# Mutations in a minibinder against heat shock protein 15

The starting design was a 76-residue helical minibinder, modelled with its first and third helices against heat shock protein 15 from Gammaproteobacteria. Nothing was measured experimentally; all structures and binding effects were computed.

Target sequence: MSNDQGVRLDRWLFAARFFKTRHLASEAAHRNHVVVNQQRAKPGKRVFTGDRVSLRKGPLTYDIEIIDLAEKRLAPARAAALYQEDDDSCERRRLRQAELQQQRNVGVAHGRPDKRQRRQLTKFRNL

Starting binder sequence: DIMRGLSRRTRRHWRRLLRALEEYQPLVDAGDEEEGIRRFVAVLRRLPRRDARRFLRFLAEDGMDPEDVERMRALL

Predicted starting complex, target first:
Amino acid sequence: MSNDQGVRLDRWLFAARFFKTRHLASEAAHRNHVVVNQQRAKPGKRVFTGDRVSLRKGPLTYDIEIIDLAEKRLAPARAAALYQEDDDSCERRRLRQAELQQQRNVGVAHGRPDKRQRRQLTKFRNL
Amino acid sequence: DIMRGLSRRTRRHWRRLLRALEEYQPLVDAGDEEEGIRRFVAVLRRLPRRDARRFLRFLAEDGMDPEDVERMRALL
Repeated sequence: MSNDQGVRLDRWLFAARFFKTRHLASEAAHRNHVVVNQQRAKPGKRVFTGDRVSLRKGPLTYDIEIIDLAEKRLAPARAAALYQEDDDSCERRRLRQAELQQQRNVGVAHGRPDKRQRRQLTKFRNL
Repeated sequence: DIMRGLSRRTRRHWRRLLRALEEYQPLVDAGDEEEGIRRFVAVLRRLPRRDARRFLRFLAEDGMDPEDVERMRALL
């Protein structure tokens, strides 16, 4: 365990399965989509148990506390044990997901939206 | 290091692909993974098939789950 030195933010995000690859985790931090203890964090920032992390993944935001450290990618159940998401954060995410699903169901997937509408929909439903 | 041996043009193209995946991944996580993967594979198809398969190997080496890589490969 590397508790005395912490773990790089980008490796922790990958280990916790917030991103599908190491490069994607590093890029998210580089692009300021990740805040640690209310400060924007570089990919190499060392994080510790008890740190507060706010992570933006597209339209969704996760507000979490780091519970345990890891550098290697873990199986899903063990990865989920590395952090605790705030109840408010989880509820906000669920409501946001329901809004996006409703927009998708209202026929956005059937019509040809204008350019502005298409970019908004791409942001919410695609890769 | 993982991009070692690629031309500068190919490396630039791969970084664009990784950014595209990053920009759409949260939406995939939100419940439309099949469409997200299809759109990403459509971008991969702009490459010669050998290069697209090399990119998928790069993703696997960079830690992408084998199940995801195989799903993308099957759609090429």

On binder helix 1, L18, L21 and P26 rested against target H23, L24 and G58, respectively. Binder E22 and D29 formed salt bridges with target R31 and K57. On helix 3, D62 hydrogen-bonded to the target's T21–H23 segment. Further along, binder D65 paired with target R17 and R73, and binder D68 with target K20.

Each mutant was made from the baseline, meaning the best binder so far, and compared with it.

## 1. L27→K/R39→F/L59→D

In short, L27→K/R39→F/L59→D gave far worse predicted binding, with no reliable pose. Binder L27 and R39 had lacked steady target contacts, and L59 had only grazed target T21. Replacing leucines with charged residues may have disturbed the binder's own packing.

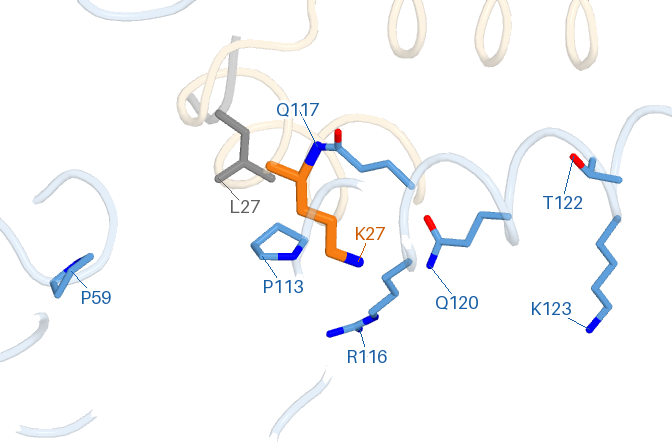
L27→K near target P59, P113 and Q117, with the old side chain gray, the new one orange and target residues blue. In every panel, a dashed line is a polar contact in that particular model; the description keeps to bonds found in a majority of the models.

## 2. D29→N/L59→F/D62→E

The D29→N/L59→F/D62→E mutant looked like a far worse binder than the baseline in the prediction, and could not be placed with confidence. It neutralized the partner of target K57 and lengthened the side chain bonded to target T21. Either change, or the bulkier F59, could have been responsible.

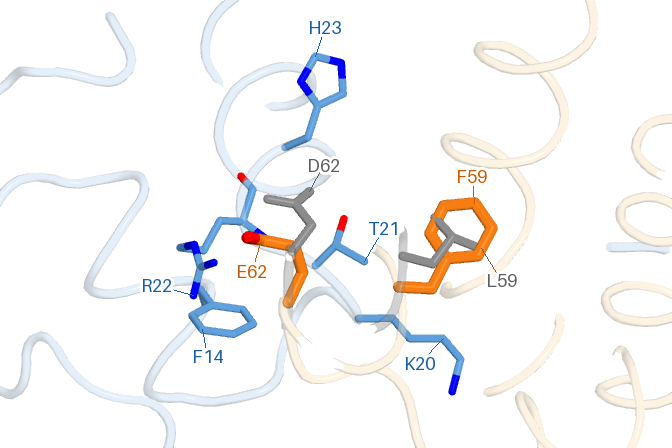
D62→E and L59→F, laid onto the earlier pose, near target T21, R22 and H23.

## 3. D29→Y/A30→M/D62→Q

The complex bearing D29→Y/A30→M/D62→Q was predicted to be far looser, and its geometry was uncertain. Binder A30 had only brushed target L60 and Q97. Losing the acids facing target K57 and T21–H23 was a plausible cause, though no mutation was isolated.

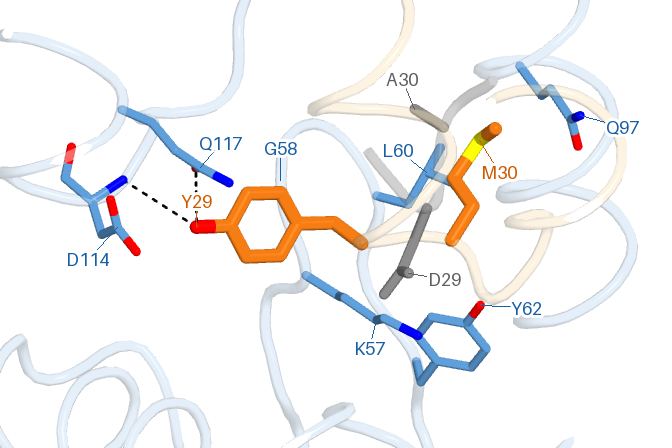
D29→Y and A30→M near target K57, L60 and Q97.

## 4. E22→N

With E22→N, the complex was expected to be about as stable as before. Binder E22 had paired with target R31 but also lain near the like-charged target E27. In a shifted pose, N22 touched target L24 and binder P26 met target P59. Removing both an attraction and a repulsion may have left little net change.

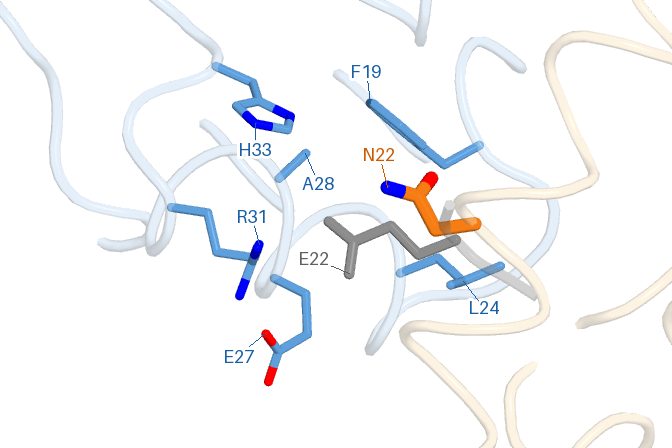
E22→N near target L24, E27 and R31.

## 5. E35→S

The E35→S mutant showed essentially unchanged predicted binding. Neither side chain at this helix 2 position steadily contacted the target. Elsewhere, target H23 gained a hydrogen bond with binder D62 and lost its packing against binder L18.

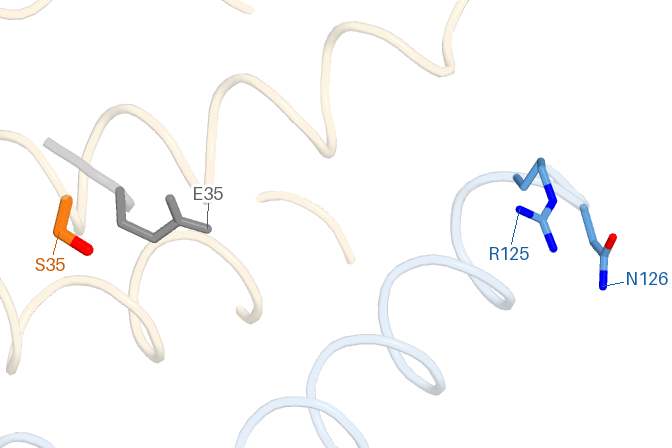
E35→S with target R125 and N126.

## 6. E22→V/D62→L/M64→N

For E22→V/D62→L/M64→N, the prediction was far worse binding, and no dependable pose emerged. Valine could not keep the salt bridge to target R31, nor leucine the side-chain hydrogen bond to target T21. Asparagine also offered less nonpolar surface to target K20 and T21 than methionine had. These possible costs could not be separated.

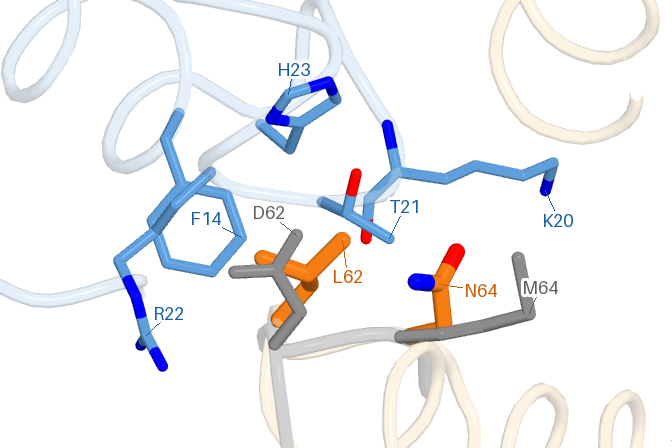
D62→L and M64→N, laid onto the earlier pose, near target K20, T21 and R22.

## 7. E22→H

The E22→H mutant looked like a better binder in the prediction and became the baseline. Histidine gave up the salt bridge to target R31, hydrogen-bonded to target H23 and lay against target L24 and E27. The pose shifted, bringing binder Q25, V28 and D32 against target F19, K20 and R104, respectively.

Asparagine had also removed the charge, without benefit, so the gain probably owed something to the ring's shape and hydrogen bonding.

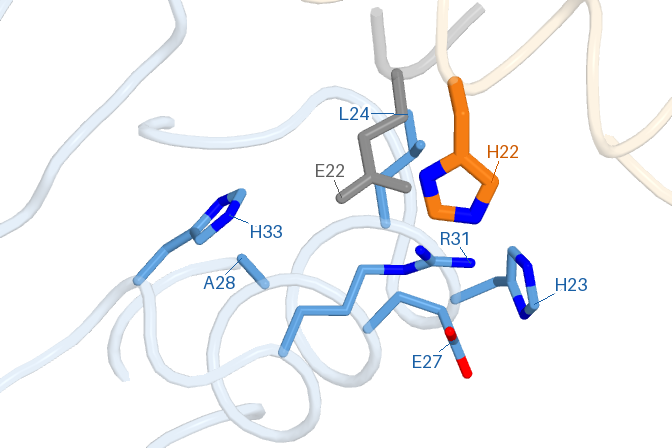
E22→H near target H23, L24, E27 and R31.

## 8. Q25→E/D32→W/M64→L

The complex bearing Q25→E/D32→W/M64→L was predicted to be looser than the new baseline's. Binder E25 kept the hydrogen bond to the target K20 backbone but left target F19. W32 still touched target R104 but could not form the aspartate's salt bridge, and L64 lay against target K20 and T21. The shifted pose added contacts with target G58 and T21 but broke the bond from binder H22 to target H23.

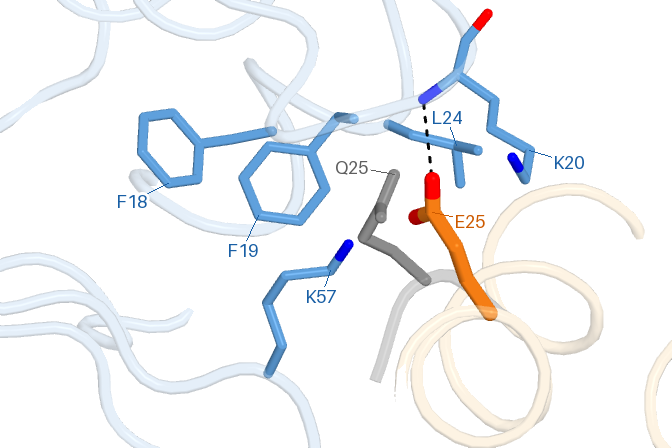
Q25→E near target F19, K20 and L24.

## 9. L21→F/L59→I/E61→P

With L21→F/L59→I/E61→P, the complex was expected to be far less stable. Binder position 21 moved from target L24 to T21 and H23, and I59 made no steady contact. P61 lost the backbone hydrogen bond to target R22, while binder L18 and H22 lost contacts with target H23. The larger ring may have displaced helix 1, or proline may have distorted helix 3.

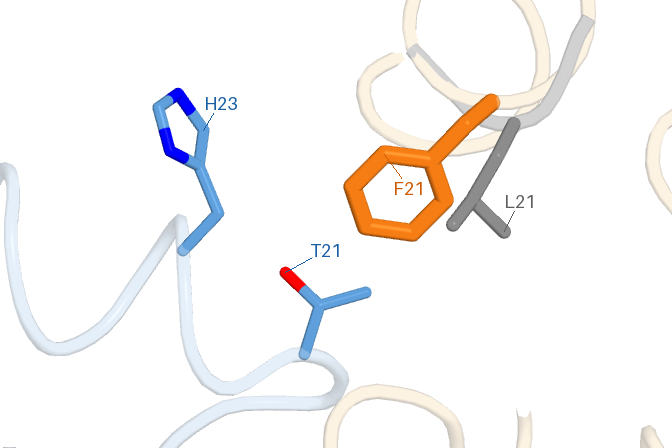
L21→F near target T21 and H23, with the old binder laid onto the new pose.

## 10. D29→E

The D29→E mutant showed reduced predicted binding. Glutamate kept the salt bridge to target K57 and also reached target L60, Y62 and Q97. However, the pose moved, and binder H22 lost its contacts with target H23, L24 and E27. One extra methylene apparently gained local contacts at the expense of a better fit elsewhere on the helix.

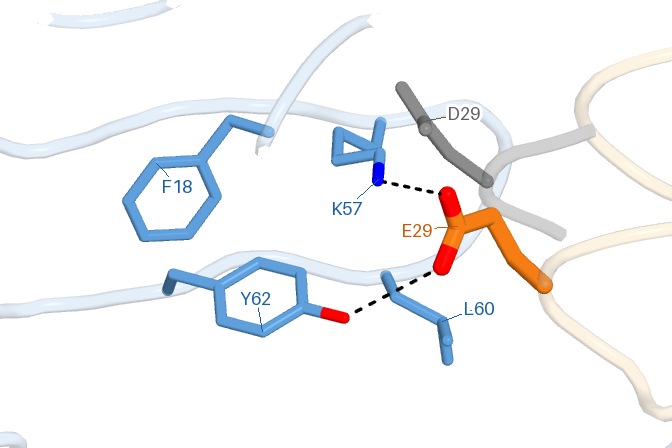
D29→E near target K57, L60 and Y62.

## 11. R16→A

In brief, R16→A was predicted to bind worse. Neither residue at this helix 1 position steadily touched the target, so direct contacts did not explain the result. In a shifted pose, binder P26 settled against target G58 and P59, while binder H22 lost its bond to target H23 and binder Q25 left target F19.

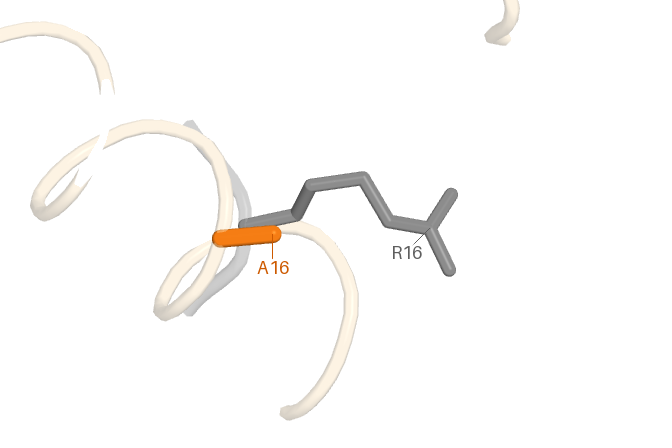
R16→A, with the old binder laid onto the new pose and no target residue close enough to draw.

## 12. D68→N

The D68→N mutant looked like a far worse binder in the prediction, which yielded no trustworthy pose. On helix 4, D68 had formed a salt bridge with target K20. Asparagine is similar in size but neutral, so this single mutation suggested that the charge mattered.

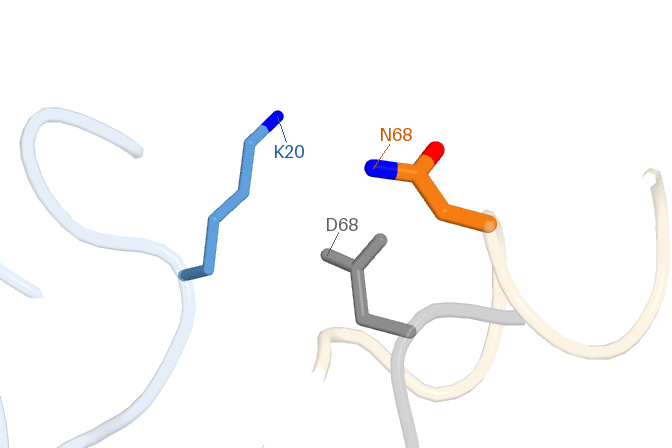
D68→N beside target K20.

## 13. R16→A/P26→Y/F58→Y

The complex bearing R16→A/P26→Y/F58→Y was predicted to be tighter, and all three mutations joined E22→H in the baseline. Where binder P26 had only skimmed target G58 and P59, Y26 lay against both and reached target H110. Binder Y58 newly grazed target H23, and A16 made no steady contact.

The broad aromatic ring against the target's loops was the most visible explanation, especially as R16→A alone had been unfavorable. Neither tyrosine was tested separately, however.

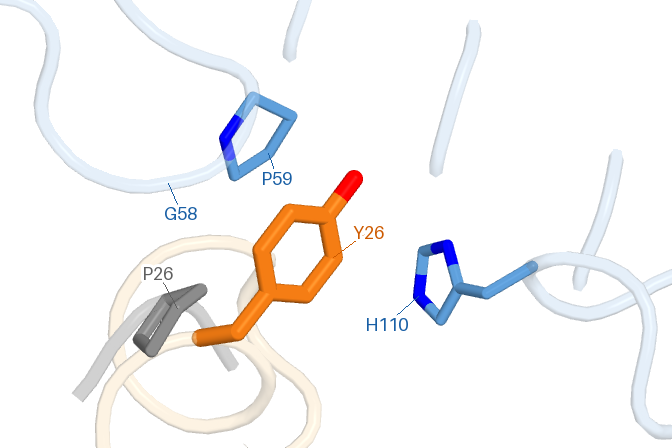
P26→Y near target G58, P59 and H110.

## 14. D32→N

With D32→N, the complex was expected to remain about as stable, and the mutation was not kept. This binder loop residue stayed against target R104 and exchanged a hydrogen bond to target H110 for one to R104. A neutral polar side chain appeared sufficient here.

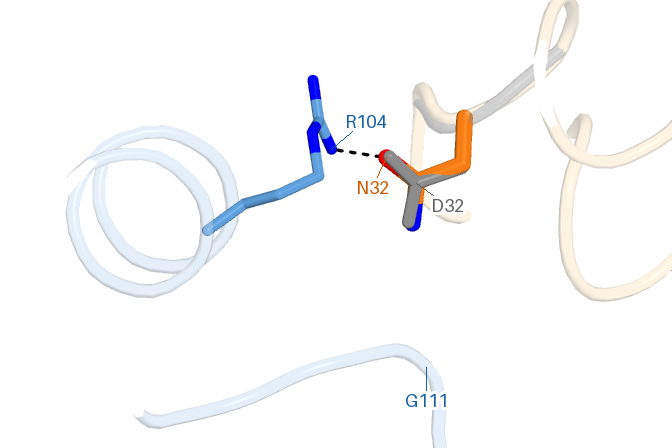
D32→N near target R104 and G111, with the old binder laid onto the new pose.

## 15. R46→D

The R46→D mutant showed about the same predicted binding as the baseline. Neither residue at this helix 2 position engaged the target steadily, which probably explained why reversing the charge was tolerated.

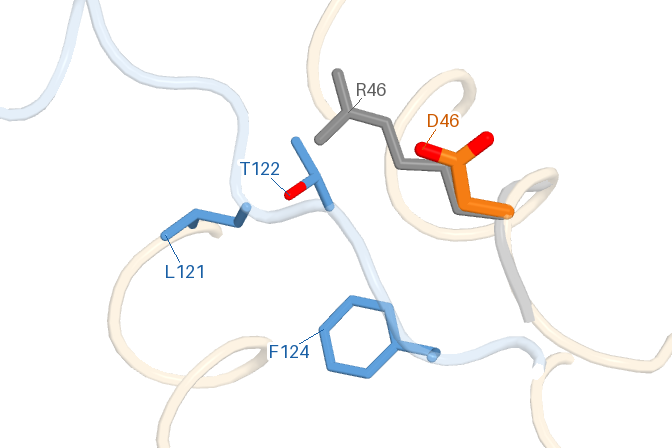
R46→D with target L121, T122 and F124, the old binder laid onto the new pose.

## 16. E23→I/L27→Y/D68→N

For E23→I/L27→Y/D68→N, the prediction was worse binding. Binder I23 found new packing against target P113, Q117 and L121, and binder Y26 reached target G111 and R112. Against those gains, position 27 left target H110, N68 lost the salt bridge to target K20, and binder H22 lost its bond to target H23. The earlier D68→N result made that mutation a likely contributor.

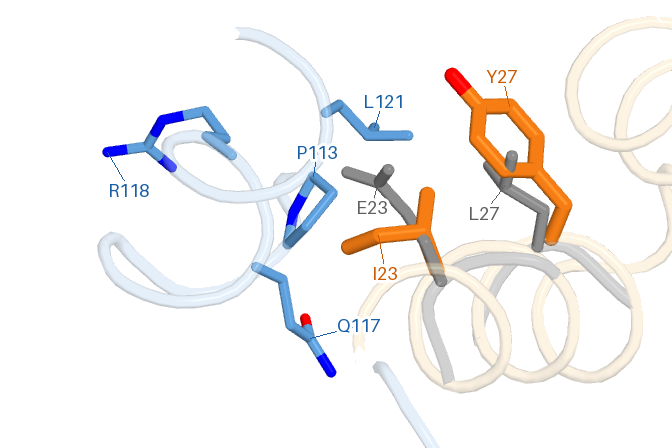
E23→I and L27→Y near target P113, Q117 and L121, with the old binder laid onto the new pose.

## 17. E23→F/D29→E/E35→S

As modelled, E23→F/D29→E/E35→S looked like a worse binder. Binder F23 gained contact with target P113 and L121, E29 kept the salt bridge to target K57 and touched target P59, and S35 made no steady contact. Hydrogen bonds from binder H22 to target H23 and from the binder A30 backbone to target R104 disappeared. D29→E, unfavorable alone, may again have contributed.

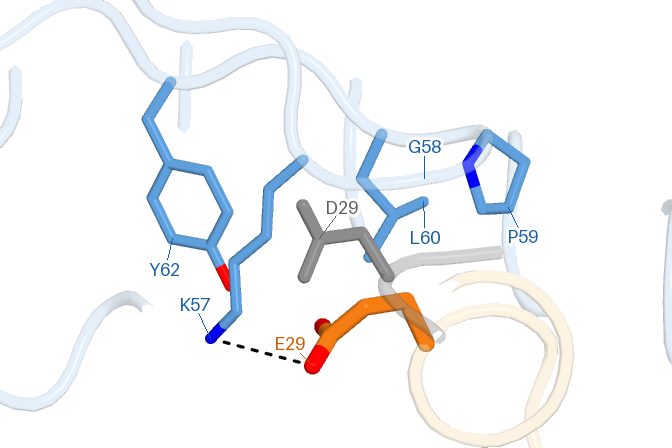
D29→E near target K57, P59 and L60.

## 18. R45→L

The complex bearing R45→L was predicted to be about as tight as the baseline's, and the mutation was not kept. Consistent with this, neither arginine nor leucine at this helix 2 position made lasting contact with the target.

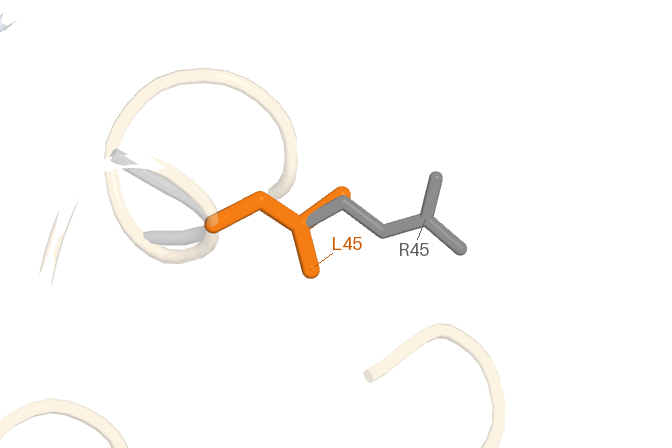
R45→L, with the old binder laid onto the new pose and no target residue close enough to draw.

## The best design and the target's preferences

The best design was mutant 13, which carried R16→A/E22→H/P26→Y/F58→Y relative to the start. It was predicted to bind far better than the starting design, with a confidently modelled interface.

Final binder sequence: DIMRGLSRRTRRHWRALLRALHEYQYLVDAGDEEEGIRRFVAVLRRLPRRDARRFLRYLAEDGMDPEDVERMRALL

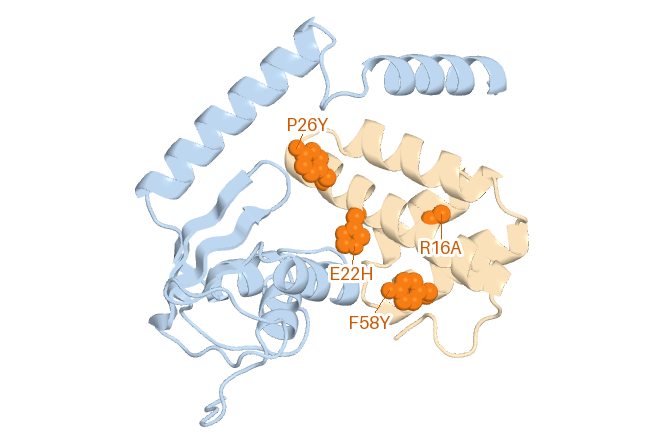
The final complex, with the target pale blue, the binder pale orange and side chains that differ from the start as orange spheres.

On binder helix 1, the predictions favored histidine at position 22, bonded to target H23 and resting against target L24, E27 and R31. That bond was absent from every later unfavorable mutant that could be placed. The favored helix also had leucines at 18 and 21 against target H23 and L24, glutamine at 25 by target F19 and K20, and tyrosine at 26 across target G58, P59 and H110, though none of these was tested alone.

The predictions also favored acids opposite the target's basic residues, most clearly D68 for target K20 and the short D29 for target K57. Binder D65, never varied, stayed paired with target R17 and R73. Binder D62 held the target's T21–H23 segment, and every combination that replaced it fared far worse. Position 32 accepted aspartate or asparagine, and single mutations at 35, 45 and 46 mattered little.

The changes to avoid, on these predictions, were neutralizing binder D68, lengthening D29 and, less certainly, disturbing binder positions 59, 61 and 62. Extra hydrophobic contact from binder position 23 brought no net benefit when established polar contacts were lost alongside it.